Target, a response regulator transcription factor from Chloroflexota: MEIRLLFATPDPESLDLLHSLLASALELTPLQITPAHAGTRGQLMKRVKERCDDVVVLDWNMAQAGTPALIQELLTENMELRIVCLLPYHYRQYRTQVWQAGACSSIPKEHMEQEWFSSILCVMHRAMQREARIRAHYTGAPSPKSDEPLCCAPPSTTEPAT

Starting design, an 88-residue minibinder: EEVSLEITDDSITIKDGDETIVLEKDKDDPNIYKMTTPDGITAQARRKAKGGLRIQVKDADGNPLLHLAFDLPDENSSDKLPSFIFIN

A model of the two together, with the target as the first chain:
Amino acid sequence: MEIRLLFATPDPESLDLLHSLLASALELTPLQITPAHAGTRGQLMKRVKERCDDVVVLDWNMAQAGTPALIQELLTENMELRIVCLLPYHYRQYRTQVWQAGACSSIPKEHMEQEWFSSILCVMHRAMQREARIRAHYTGAPSPKSDEPLCCAPPSTTEPAT
Amino acid sequence: EEVSLEITDDSITIKDGDETIVLEKDKDDPNIYKMTTPDGITAQARRKAKGGLRIQVKDADGNPLLHLAFDLPDENSSDKLPSFIFIN
Repeated sequence: MEIRLLFATPDPESLDLLHSLLASALELTPLQITPAHAGTRGQLMKRVKERCDDVVVLDWNMAQAGTPALIQELLTENMELRIVCLLPYHYRQYRTQVWQAGACSSIPKEHMEQEWFSSILCVMHRAMQREARIRAHYTGAPSPKSDEPLCCAPPSTTEPAT
Repeated sequence: EEVSLEITDDSITIKDGDETIVLEKDKDDPNIYKMTTPDGITAQARRKAKGGLRIQVKDADGNPLLHLAFDLPDENSSDKLPSFIFIN
């Protein structure tokens, strides 16, 4: 199953890091990932309205303190969208607001690591497979088999998301 | 692994193997269902009248444990989710 992954960031350094992390994650766990980029809120919203992507890695810098409202707006356009928020450490007080707005996860930008990124992709891949089976069961469409290779092992929980 | 959802007006029950989580309707928004366990597992669900459901569950450290998001098309009846969804 292919994952259409959108990097929503205005920051070229963050974009380069995300591409590097993706390349490293794919060496360990061969997923079919189609990456794309949105550097502005306008580009992001257009892609969301057109349902171009399955998962968005949303940089805080796209909307700063307006990030929880932006998440709500994106999910109003596409409730199936999965949003992972990059949240600078000194704005960590927004973690609860971002979660309540509908983000699946958030991480400090300063703590992005290959293993965490790979684990998030595996969780999203499994979620998409489950949804495809639910959809097939209730609509009569062909069901993807659960005997396809699973992505990587679950992440280590030894330390903290905060 | 087997996951099941039981959906009522007042609650959404998630069973994942031997584990069971019950989300209760929010006082302020009737489309939101929430729970937090004493050990810090946090869950939130959002419903749409026309068969949409979004569920997020995380552990105390913020790691996602379960995520489901789907719109089921209207069956031959009106615009409601089934009261029970089984996931193989």

The site spans the target's Met79–Arg82 segment, the region from Trp99 to Cys104, and a helical face bearing Arg130, Ile134 and Tyr138. The binder meets it mainly through strands 5 to 8 and nearby loops. All structures and binding outcomes described here are computed, not measured.

## Variant 1: Arg54Lys

Arg54Lys, in strand 6, gives a much poorer predicted binder than the starting design. Arg54 rests against the target's Leu75 and hydrogen-bonds to the backbone of its Met79, Leu81 and Gly102, whereas the variant has no reliable bound model. Lysine keeps the charge but probably cannot bridge these backbone groups as the broad guanidinium does.

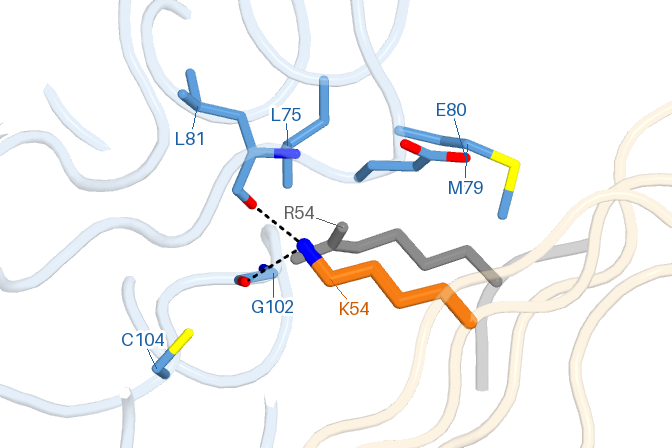
Arg54Lys with target Leu75, Met79, Leu81 and Gly102; close-ups show the old side chain in gray, the new in orange and target residues in blue. Here and below, any dashes link polar atoms that lie close in one sampled model; the discussion ignores those that don't recur across predictions.

## Variant 2: Leu66Thr

In strand 7, Leu66Thr is predicted to diminish binding. Leucine only grazes the target's Arg130, while threonine hydrogen-bonds to it. Other contacts shift too: binder His67 and Ala69 gain backbone hydrogen bonds, but Asp71 loses its contacts with target Met79 and Glu80. The new bonds apparently do not repay this rearrangement or the loss of hydrophobic bulk.

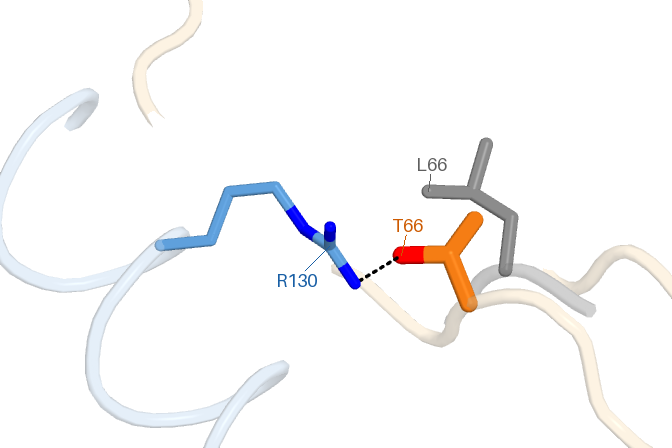
Leu66Thr beside target Arg130.

## Variant 3: Val57Leu

Val57Leu is predicted to be very harmful. This strand 6 valine has only marginal contact with target Trp99, yet the variant cannot be placed confidently on the target. The contacts do not explain this; the longer side chain may disturb the binder's own packing.

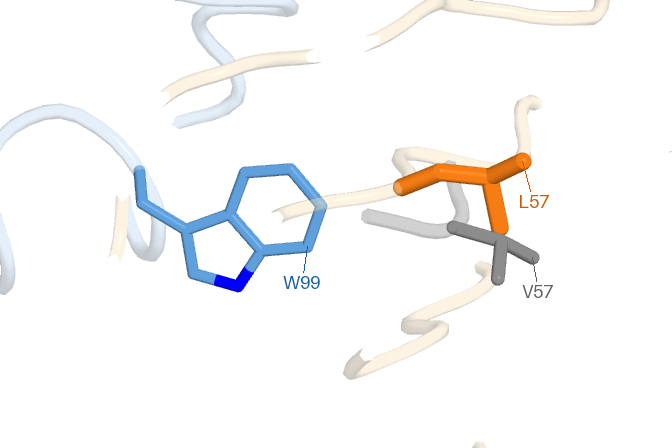
Val57Leu with target Trp99.

## Variant 4: Asp71His

The Asp71His variant is a poorer predicted binder. At this strand 7 position, histidine removes a negative charge near target Glu80 and still touches Met79. However, the backbone hydrogen bonds to target Glu80 and Arg135 disappear, as does the one between binder Phe84 and target Tyr138. These losses may outweigh any relief from repulsion.

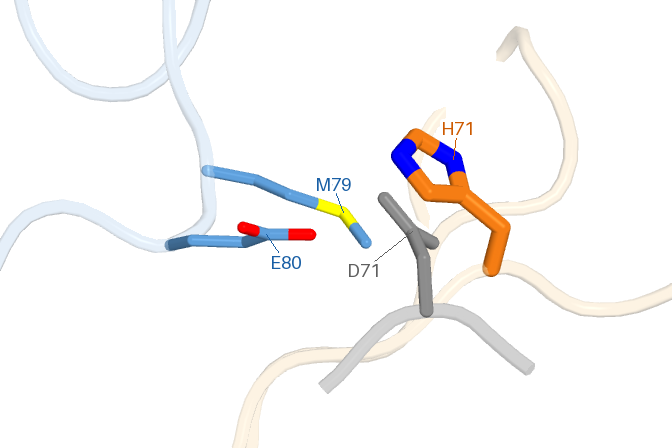
Asp71His near target Met79 and Glu80.

## Variant 5: Arg54Val

Arg54Val is predicted to diminish binding sharply, and no dependable complex emerges. Valine suits a strand, but its side chain cannot replace arginine's hydrogen bonds to the target backbone. Together with the lysine result, this suggests that the position needs both reach and several donor groups.

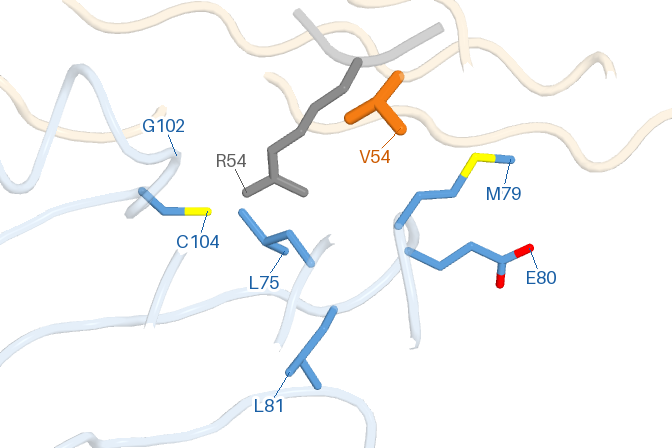
Arg54Val with target Leu75, Met79, Leu81 and Gly102.

## Variant 6: Ala69Ser

With Ala69Ser, the design is a far poorer predicted binder. Ala69, in strand 7, lies against target Glu80 and makes a backbone hydrogen bond with Glu131; the serine variant has no convincing bound arrangement. A hydroxyl may be costly to bury here without a suitable partner.

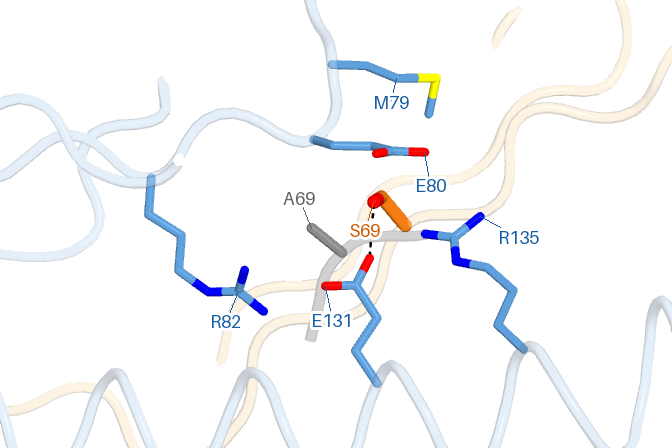
Ala69Ser among target Glu80, Arg82, Glu131 and Arg135.

## Variant 7: Pro73Ser

Pro73Ser is predicted to boost binding. The loop proline touches target Thr139, whereas serine makes no lasting target contact. The neighbouring binder residue Leu72, however, gains packing against target Ile134, so a more flexible loop may let it settle onto the helix. This variant becomes the running best, and Ser73 is carried forward.

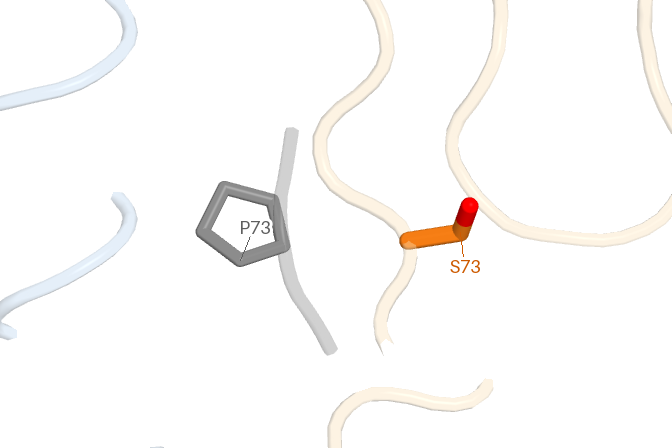
Pro73Ser, with no target residue near enough to be drawn.

## Variant 8: Ala69Arg

Added to the new running best, Ala69Arg is predicted to be strongly harmful. No trustworthy binding mode is found, plausibly because arginine cannot fit where alanine meets target Glu80 and Glu131, however favorable the charges look. Since serine also fares badly, the position seems to prefer a side chain both small and nonpolar.

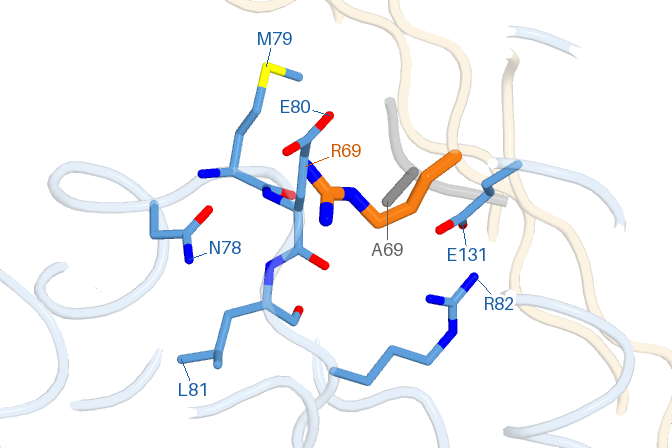
Ala69Arg with target Met79, Glu80, Arg82 and Glu131.

## Variant 9: Leu53Trp

Leu53Trp yields a much poorer predicted binder. Leu53, in strand 6, only brushes target Met79, and with tryptophan the binder's placement becomes uncertain. So slight a contact offers little explanation, though the bulky indole might distort the strand next to Arg54.

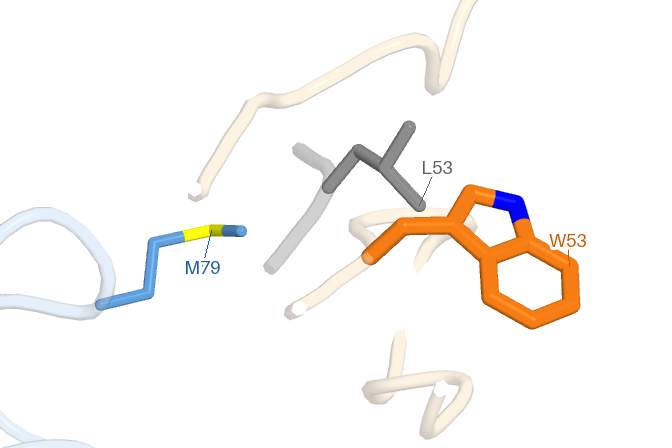
Leu53Trp beside target Met79.

## Variant 10: Ile85Tyr

In strand 8, Ile85Tyr is predicted to be harmful. Isoleucine nestles against target Ile134 and Tyr138, while tyrosine holds no persistent target contact. Binder Leu72 also loses target Ile134, and binder Leu68 shifts onto it from Arg130. This hydrophobic patch appears to suit a compact aliphatic group better than a long, polar-tipped ring.

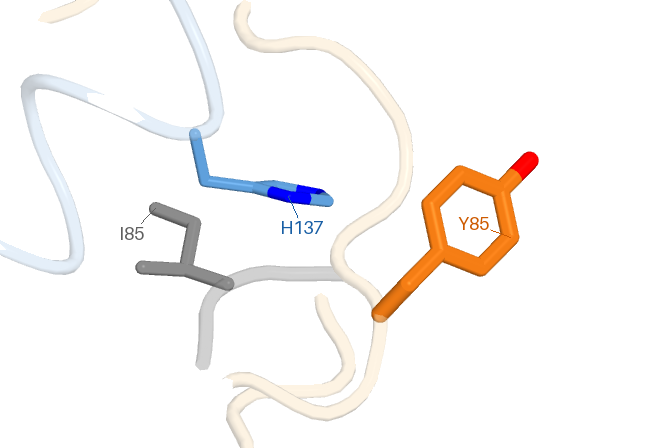
Ile85Tyr with target His137.

## Variant 11: Leu68Phe

Leu68Phe, in strand 7, is predicted to be harmless but brings no clear gain, so it is not kept. The side chain trades contact with target Arg130 for Glu131 and Ile134, and binder Glu75 gains a salt bridge to target Arg135. Meanwhile, binder Phe70 and Leu72 lose contact with Ile134, suggesting that the ring redistributes packing more than it adds any.

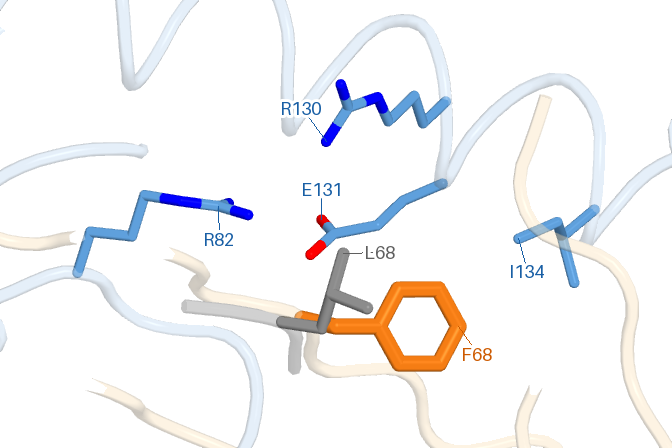
Leu68Phe among target Arg82, Arg130, Glu131 and Ile134.

## Variant 12: Phe70Asp

Phe70Asp is predicted to diminish binding greatly. The strand 7 phenylalanine leans on target Ile134, and the aspartate variant gives no credible complex. A short, charged group likely forfeits that hydrophobic packing and resists burial.

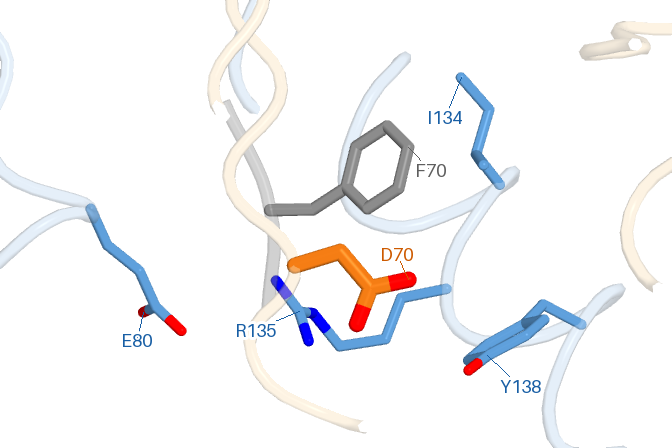
Phe70Asp with target Glu80, Ile134, Arg135 and Tyr138.

## Variant 13: Gln56Asn

Gln56Asn, in strand 6, gives a better predicted binder. In the running best, glutamine contacts target Trp99 and Gly102 and hydrogen-bonds to the Trp99 backbone. Asparagine stays against Trp99, adds Cys104 and bonds to the Gly102 backbone instead. Binder Gly62 and Pro64 also reach target Ser105, and binder His67 reaches target Ala127, although Asp71 loses target Met79. The shorter amide may let the sheet sit closer. Asn56 joins Ser73 in the running best.

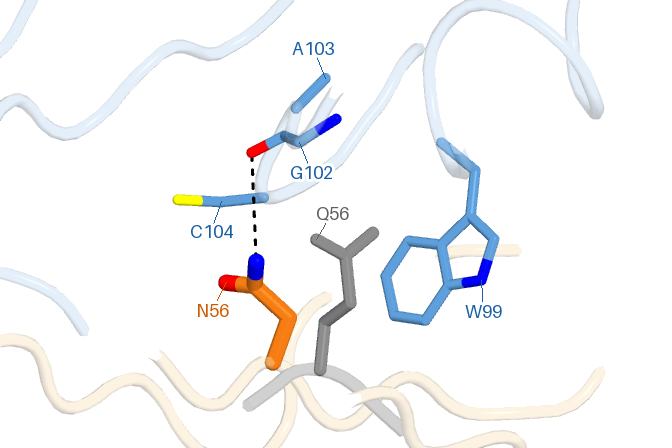
Gln56Asn with target Trp99, Gly102, Ala103 and Cys104.

## Variant 14: Arg46Pro

Arg46Pro is predicted to be severely harmful. Arg46 scarcely meets target Gln100, yet the variant has no well-defined bound position. Proline lacks a backbone amide hydrogen, so disruption of strand 5 is a likelier cause than the lost contact.

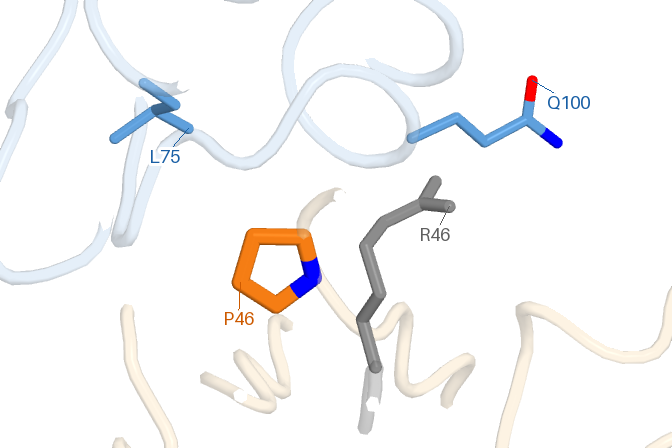
Arg46Pro near target Leu75 and Gln100.

## Variant 15: Asp61Tyr

Asp61Tyr leaves predicted binding essentially unchanged. Neither residue engages the target consistently from this loop position, which probably explains the tolerance. The running best retains Asp61.

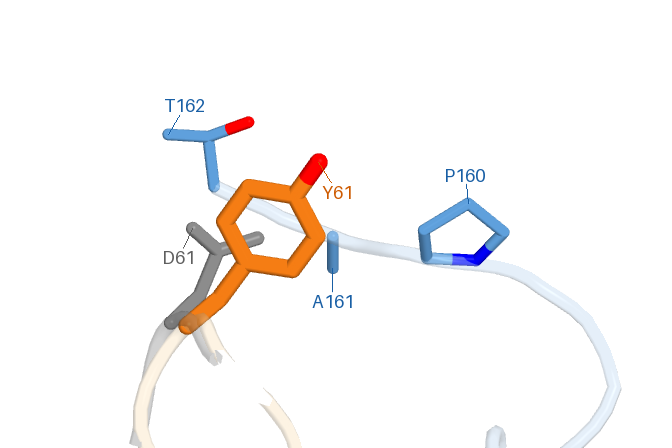
Asp61Tyr with target Pro160, Ala161 and Thr162.

## Final design and target preferences

The overall best carries Gln56Asn and Pro73Ser. It is a much better predicted binder than the starting design, with a confidently modelled interface.

Final sequence: EEVSLEITDDSITIKDGDETIVLEKDKDDPNIYKMTTPDGITAQARRKAKGGLRINVKDADGNPLLHLAFDLSDENSSDKLPSFIFIN

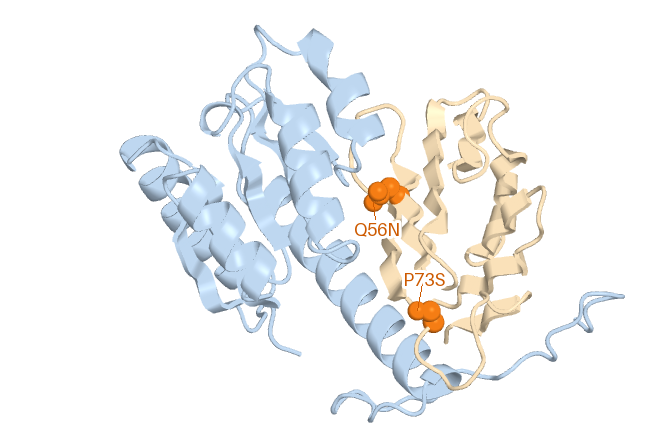
The final complex, with the target in pale blue, the binder in pale orange, and the Asn56 and Ser73 side chains as orange spheres.

The predictions favor a binder that hydrogen-bonds to the target's loop backbones while covering its hydrophobic helical surface. For the loops, they favor arginine at binder position 54, bridging target Met79, Leu81 and Gly102, and the short amide of asparagine at 56, beside target Trp99. Toward the helix, they favor a small alanine at 69 and hydrophobic Phe70, Leu72 and Ile85 around target Ile134 and Tyr138, with serine preferred to proline at 73. Position 68 accepts leucine or phenylalanine, and 61 aspartate or tyrosine.

They disfavor shortening binder Arg54, adding polarity or bulk at 69, and placing aspartate at 70, histidine at 71 or tyrosine at 85. Even where the strands hardly reach the target, the predictions argue against proline at 46, larger side chains at 53 and 57, and threonine at 66.